# Side chains at the interface of a DctD minibinder

The target is DctD from Devosia, a transcriptional regulator of C4-dicarboxylate transport, and the sequence here may cover just one of its domains. The site centres on a helix with an exposed, largely nonpolar face that ends in acidic residues, together with a neighbouring loop and the start of another helix.

Target sequence: MSAAPASVLIADDGVANRLSLRLELEDRGLVVTEVWDGASAQLALTARSYDAVISDMWMPGTDGHSLVRALQAQNPDILVLVVTGGGSGLADPEAIARKWHAERVYLKPFDLRTLVGDLVGLLEARRSGG

The starting binder has 70 residues: HPLSEDDRRTLEKARRLLRELYDYYRDADPEEARRVLREFFAQMGKPELGERFLPQLLREFEEYKREKQQ

In silico complex, binder last:
């Protein structure tokens, strides 16, 4: 019947941020898996593959870059969106995008609906690009 | 000042956010709930809507918690 909905992994140790992202992604018909530390990340890596990942740069027990590299090894076409608080400084989004092979980098605070809209657009462009 | 359809959907998502926070983690106190709501509304580009409805949303959340504890 219809194509299976896209699967998105959220990697962030902030409960509020993960739940807010999940609610917006599900409102757009996406299937969401959440991870918040190294143990949950390991479980998610062995459980399934993902069409996209929204990753914070840091989590307890692993860093987001290591997780993203593992996901890219499973699915080289995975869409990577990075979210960062930047700590005390201004992050260089271009450098982060290059290092992570990320489609987009978002600095906190960011507009949730902009991020989700961008992801949906990227997923749709991939499907219609054939 | 009437609420837009988008405002109403945002308020309903805020309610769901707090209920899932409690159902999933069981340790959200009122101050944590306030911080979570403020961040959510800021991220939705609606901080004024959030401040307007924060007291009502927190009261509803406390009632939800009481019902779950019975």
């Amino acid at each position: 019947m219809s194509a299976a909905p896209a699967s998105v992994l959220i990697a962030d140790d902030g409960v509020a941020n993960r739940l807010s992202l999940r609610l917006e992604l599900e409102d757009r018909g996406l299937v969401v898996t959440e991870v918040w530390d190294g143990a949950s990340a390991q479980l998610a890596l062995t459980a399934r593959s993902y069409d996209a990942v929204i990753s914070d740069m840091w989590m307890p027990g692993t860093d987001g870059h290591s997780l993203v590299r593992a996901l890219q090894a499973q699915n080289p076409d995975i869409l990577v969106l990075v979210v960062t608080g930047g700590g005390s400084g201004l992050a260089d989004p271009e450098a982060i995008a290059r290092k992570w092979h990320a489609e987009r980098v978002y600095l906190k605070p960011f507009d949730l609906r902009t991020l989700v809209g961008d992801l949906v657009g990227l997923l749709e462009a991939r499907r219609s690009g054939g | 000042h009437p609420l837009s359809e988008d405002d109403r959907r945002t308020l309903e998502k805020a309610r769901r956010l707090l209920r899932e926070l409690y159902d999933y983690y069981r340790d959200a106190d009122p101050e944590e709930a306030r911080r979570v709501l403020r961040e959510f509304f800021a991220q939705m580009g609606k901080p004024e809507l959030g401040e307007r409805f924060l007291p009502q949303l927190l009261r509803e959340f406390e009632e939800y918690k009481r019902e779950k504890q019975q």

The binder's first helix lies along target L19 and L23 and forms salt bridges with target R22, E24, D27 and R113. Its second helix runs past target A16, N17 and S20 to reach L112 and R113.

All structures and binding effects here come from computation, not from measurement. Each mutant is built on the best design so far, the incumbent, and compared with it. Residues belong to the binder unless labelled as the target's.

## The second helix and the loop before it

F40Y is predicted to be beneficial. The ring in the second helix stays against target S20, and the added hydroxyl forms a hydrogen bond with target E24. Giving a nearby carboxylate a donor while keeping the aromatic contact plausibly explains the gain, even though Q43 loses its hydrogen bond to target N17. This mutant becomes the incumbent.

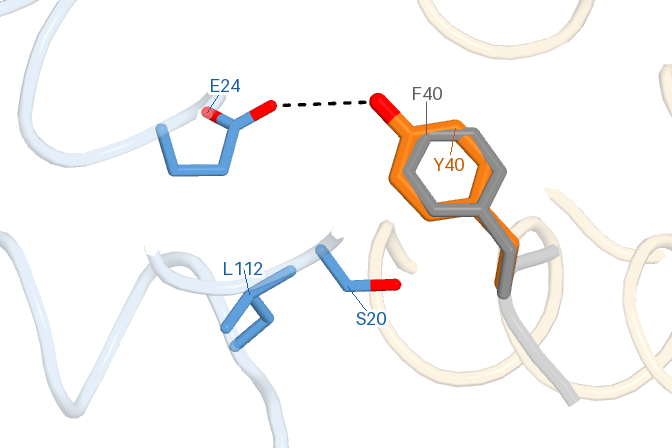
F40Y with target S20, E24 and L112; in the close-ups the old side chain is gray, the new one orange and the target's residues blue. Dashes in these pictures mark polar contacts in a single prediction; the text goes by what most predictions agree on, which may be fewer bonds.

With V36I, predicted binding is about the same. Valine and isoleucine both rest on target A16 from the second helix, and the extra carbon finds no new partner. The incumbent keeps V36.

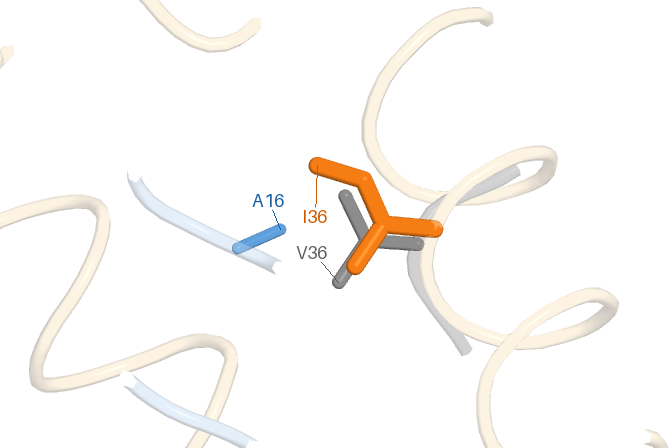
V36I beside target A16.

Y25A is predicted to be neutral. The tyrosine, in the loop between the first two helices, leans on target V15, whereas alanine has no lasting contact with the target. That ring contact apparently contributes little in this design, and Y25 stays.

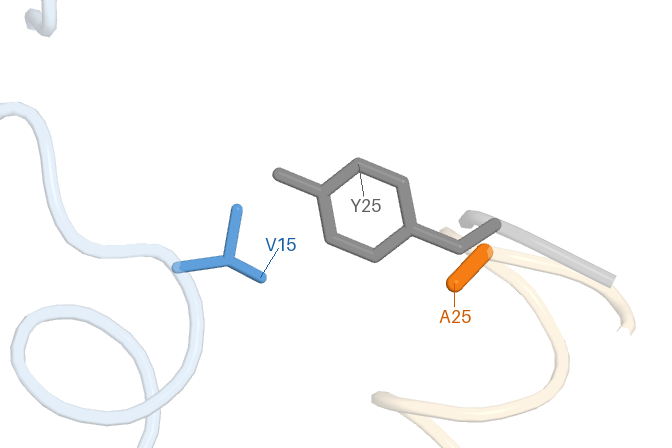
Y25A beside target V15.

## Around the target's acidic patch and the edges of the site

K13N is expected to be a weaker binder. From the first helix, lysine lies against target E24 and forms salt bridges with both target E24 and D27. Asparagine still hydrogen-bonds to both, but it is short and uncharged, which suggests that these carboxylates favor a positive partner over a neutral donor.

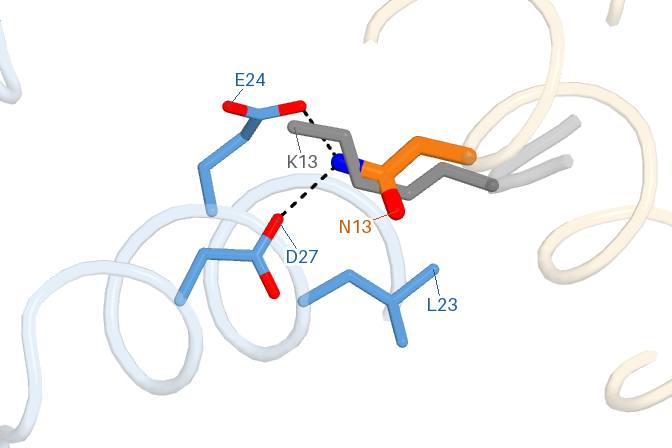
K13N with target L23, E24 and D27.

Back in the loop, Y25V leaves predicted binding essentially unchanged. Like alanine, valine fails to keep the contact with target V15, again at no evident cost. The incumbent is unchanged.

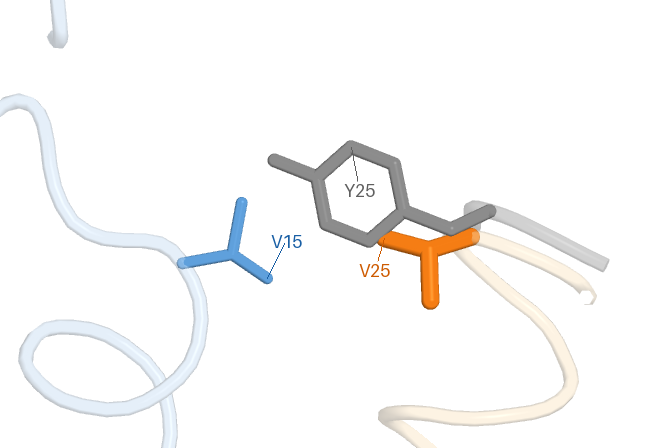
Y25V beside target V15.

K13A is predicted to be strongly deleterious. A methyl group can replace neither the salt bridges to target E24 and D27 nor the contact made by lysine's long chain, and the binder no longer has a reliable modelled placement. The order at this position, lysine over asparagine over alanine, fits a charged interaction being best and a hydrogen bond a partial substitute.

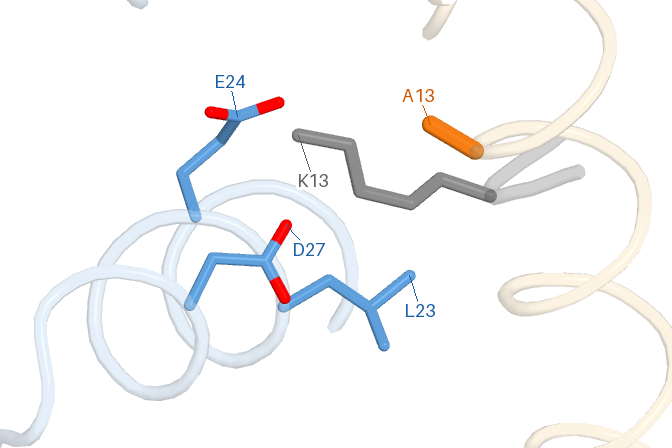
K13A with target L23, E24 and D27.

For M44R, predicted binding is much weaker. Methionine in the second helix nestles among target E24, L112 and R113. With arginine, how the binder sits becomes uncertain, so there are no new contacts to interpret. A likely problem is that a bulky cation enters a partly nonpolar niche next to target R113. K13 and M44 both remain.

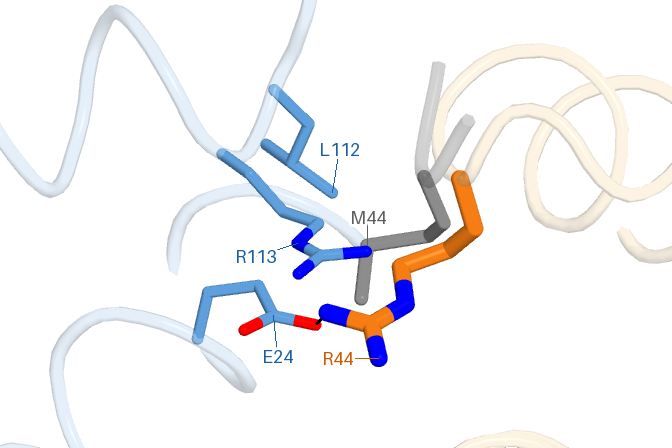
M44R with target E24, L112 and R113.

## The end of the first helix and the rim

Y24Q is expected to be a much stronger binder. The tyrosine at the end of the first helix lies on target V15 and L19, while glutamine only grazes target L19 and R22. The pose shifts, and hydrogen bonds form from Y25 to target R18 and from Q43 to target N17, while E39 meets target A16.

There are losses too: K13's close fit against target E24, R16's contact with target L23 and the hydrogen bond from Y40 to target E24. Since glutamine itself does so little, the benefit may come from removing a ring that held the binder in a less favorable position. This mutant is the new incumbent.

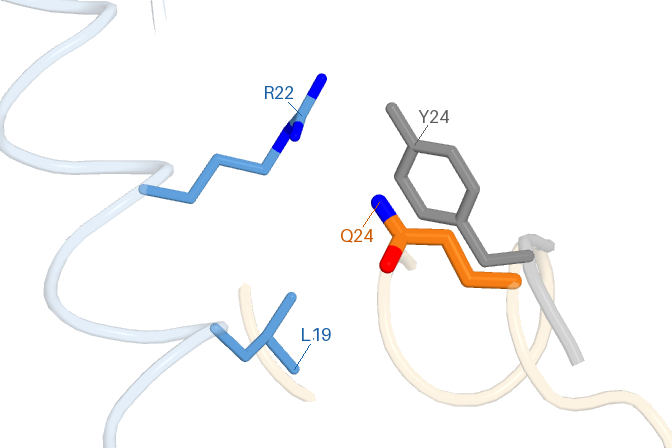
Y24Q with target L19 and R22, with the old binder superimposed on the new pose.

The pair E32D/K46I is predicted to be strongly deleterious. E32 in the second helix only brushes target V15, as K46 in the following loop does target R113, and neither replacement holds a contact. The binder shifts, gaining contacts through K13, R16 and L21 but losing the salt bridge from D6 to target R113 and the contacts of L17 with target L23 and E39 with target A16. The damage may be indirect, and it cannot be assigned to either substitution.

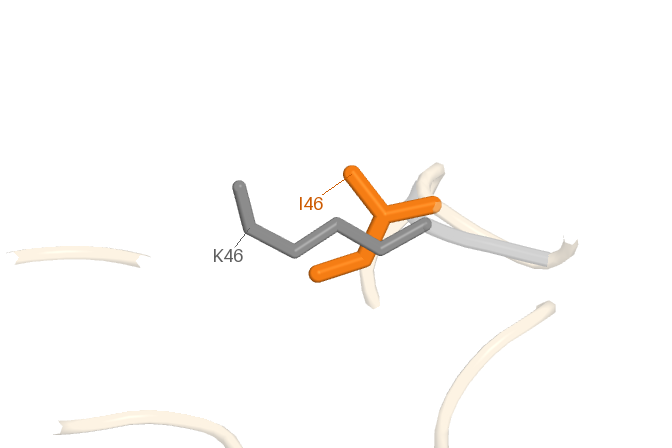
K46I, with the old binder superimposed on the new pose and no target residue near enough to draw.

## Along the target's central helix

Predicted binding is weaker for L17Q/Q43L. L17 in the first helix covers target L19, S20 and L23; glutamine keeps the two leucines but puts a polar group beside them. Q43 hydrogen-bonds to target N17 and S20, which leucine cannot do, although it keeps the contact with target F110 and the backbone hydrogen bond to target L112, and adds target P109. Y25 also trades target R18 for target E34 and L19. Either mismatch in polarity could explain the loss.

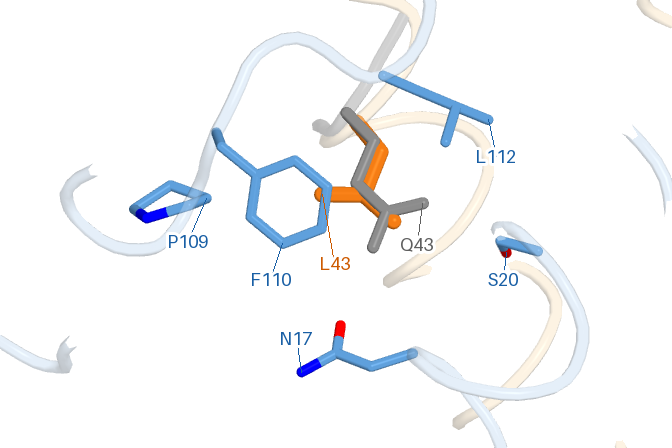
Q43L with target N17, S20, P109, F110 and L112.

L17V/E32Q comes out neutral in the predictions. Valine reaches only target L23, giving up target L19 and S20, and Q32 skims target V15 just as the glutamate does. A smaller nonpolar residue at position 17 seems tolerable, at least in this pairing. Neither substitution is carried forward.

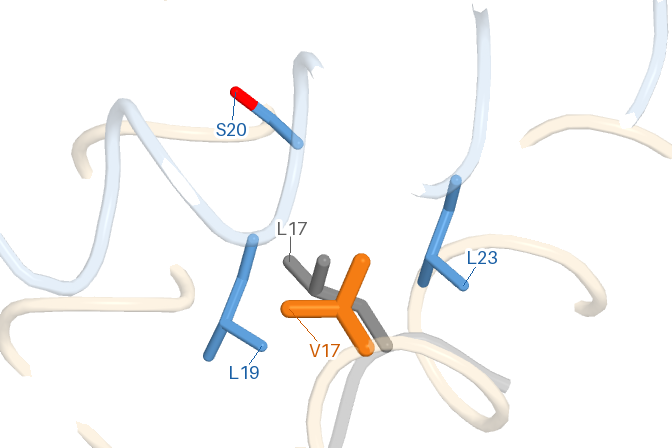
L17V with target L19, S20 and L23.

V36I, now on the incumbent carrying Y24Q, is expected to be a much weaker binder. Isoleucine still touches target A16, but R16 loses its salt bridge to target D27, E39 leaves target A16, and Q43 loses its hydrogen bond to target N17. K13 and R16 gain some nonpolar contact, yet K13 also comes near the like-charged target R113. The shifted pose may leave no room for the extra carbon, so a substitution that is neutral in one background needs checking again in another.

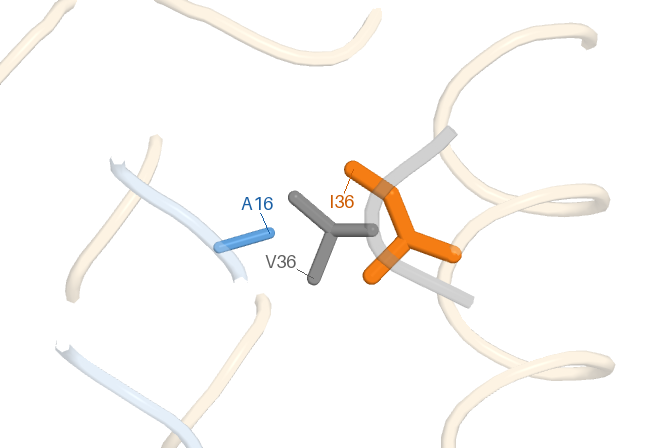
V36I beside target A16.

E20S/P30G is predicted to be beneficial. In the incumbent, E20 in the first helix lies against target L19 and L23. Serine only just reaches target L19, and R16 regains its contact with target L23. Position 30, in the second helix, has no steady target contact as either proline or glycine. Taking a carboxylate off a nonpolar surface could help, as could a change in backbone flexibility, and the two are not tested separately. Both substitutions enter the incumbent.

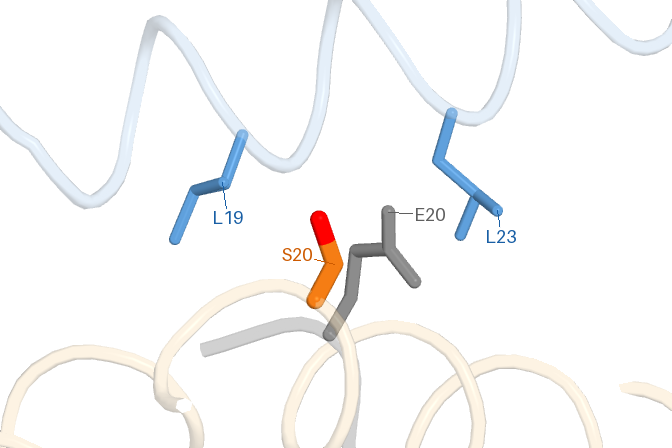
E20S with target L19 and L23.

## The target's 109–113 segment and the binder's first helix

Q43N makes predicted binding much weaker. Asparagine keeps the backbone hydrogen bond to target L112 but loses the side-chain hydrogen bonds to target N17 and S20 and the contact with target F110. Elsewhere, Y40 meets target S20 and L17 slips off target L23. The amide is the same but sits one methylene closer to the backbone, so reach is the likely issue.

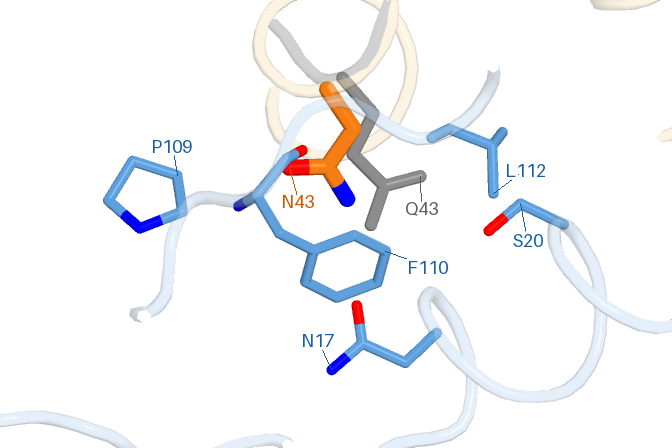
Q43N with target N17, S20, P109, F110 and L112.

D6L/R16E is predicted to be strongly deleterious. Both positions lie in the first helix, and both lose a salt bridge. L6 makes only glancing contact with target R113, the aspartate's former partner. E16 still touches target L23 but places a negative charge where arginine paired with target D27. Lost charge complementarity is a reasonable explanation, though the share of each substitution is unknown.

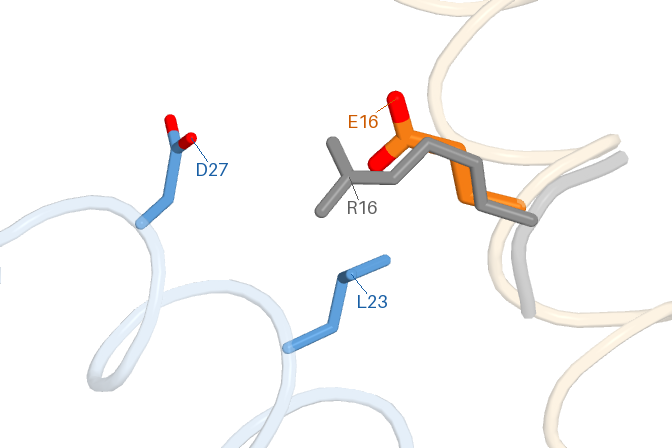
R16E with target L23 and D27.

L21V/Q43K is expected to be a far weaker binder. Valine in the first helix hardly reaches target L19, where leucine sits snugly. Lysine keeps glutamine's interactions with target N17, F110 and the L112 backbone, but not the hydrogen bond to target S20. Y40 gains target S20 and E24, while L17, Y25 and E39 lose target L23, R18 and A16, respectively. Thinner cover over the leucines, a poorly accommodated charge, or both could be responsible.

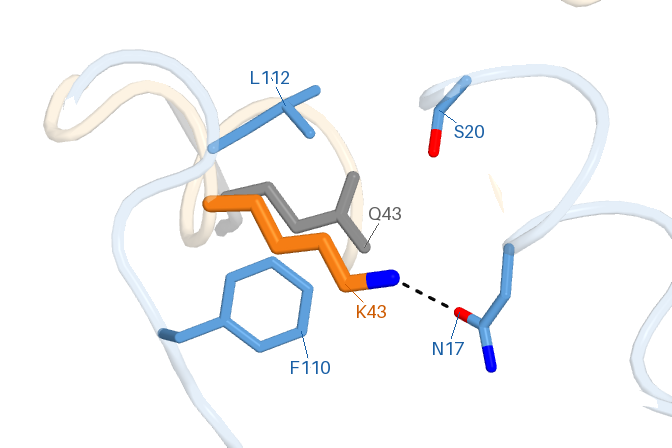
Q43K with target N17, S20, F110 and L112.

With L17F/S20T, predicted binding is weaker. Phenylalanine keeps all of leucine's partners and adds target A16, and threonine settles more fully against target L19 than serine does. Q24 and Y25 gain hydrogen bonds to target R22, but R16, Y25 and E39 lose target L23, R18 and A16, respectively. The contacts give no clear explanation, though the added bulk may nudge the binder out of place.

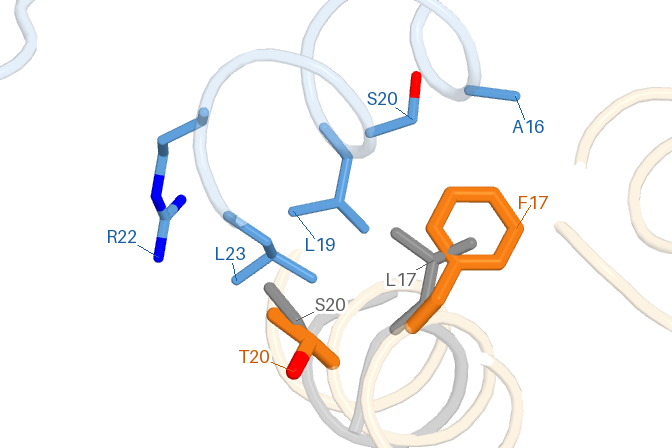
L17F/S20T with target A16, L19, S20, R22 and L23.

D6S/Q43N is predicted to be strongly deleterious. Serine gives up the salt bridge to target R113, asparagine again keeps only the backbone hydrogen bond to target L112, and L17 loses target S20 and L23. Q43N alone already carries a large predicted penalty, so this mutant says little about D6.

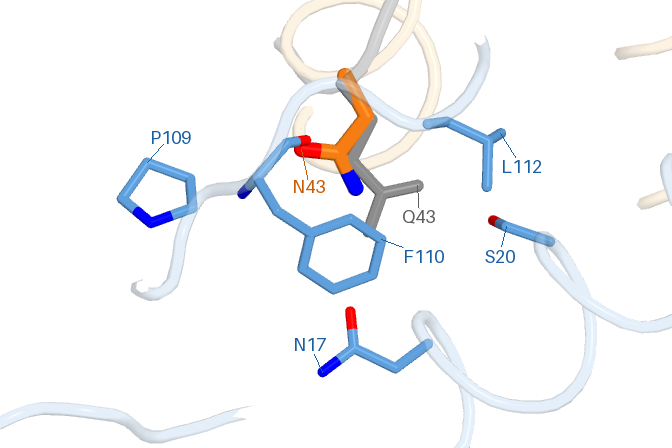
Q43N with target N17, S20, P109, F110 and L112.

## What the predictions favor at this site

The best design overall carries E20S/Y24Q/P30G/F40Y. It has a confidently modelled interface and is expected to be a much stronger binder than the starting design.

Final sequence: HPLSEDDRRTLEKARRLLRSLYDQYRDADGEEARRVLREYFAQMGKPELGERFLPQLLREFEEYKREKQQ

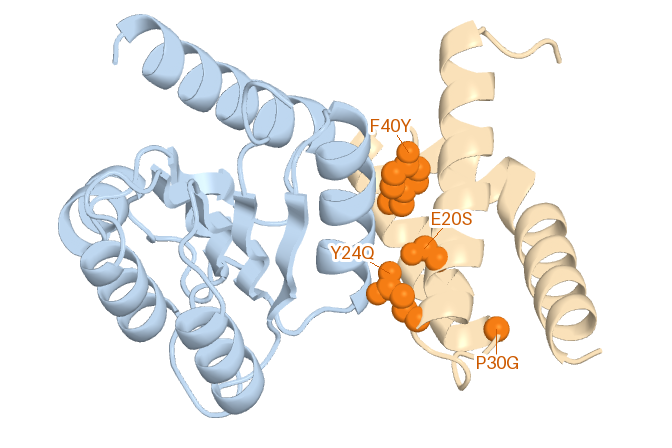
The final complex, with the target pale blue, the binder pale orange and the side chains that differ from the start as orange spheres.

The clearest preferences come from single substitutions. The predictions favor lysine at 13 facing target E24 and D27, and methionine over arginine at 44 against target L112 and R113. At 43 they favor glutamine, long enough to hydrogen-bond to target N17 and S20 while touching target F110. Tyrosine is preferred to phenylalanine at 40, although in the final model it rests on target L112 and its original hydrogen bond is gone.

Evidence from paired substitutions is less certain. It supports aliphatic residues at 17 and 21 over the target's L19/L23 face, a small neutral residue at 20 together with glycine at 30, and the salt bridges from R16 to target D27 and D6 to target R113. Position 25 tolerates smaller residues, but was varied only before Y24Q.

The predictions argue against removing the charge at 13, shortening the side chain at 43 or putting arginine at 44. They also disfavor extra bulk along the target's central helix: glutamine does much better than tyrosine at 24, and with that glutamine in place, valine does much better than isoleucine at 36.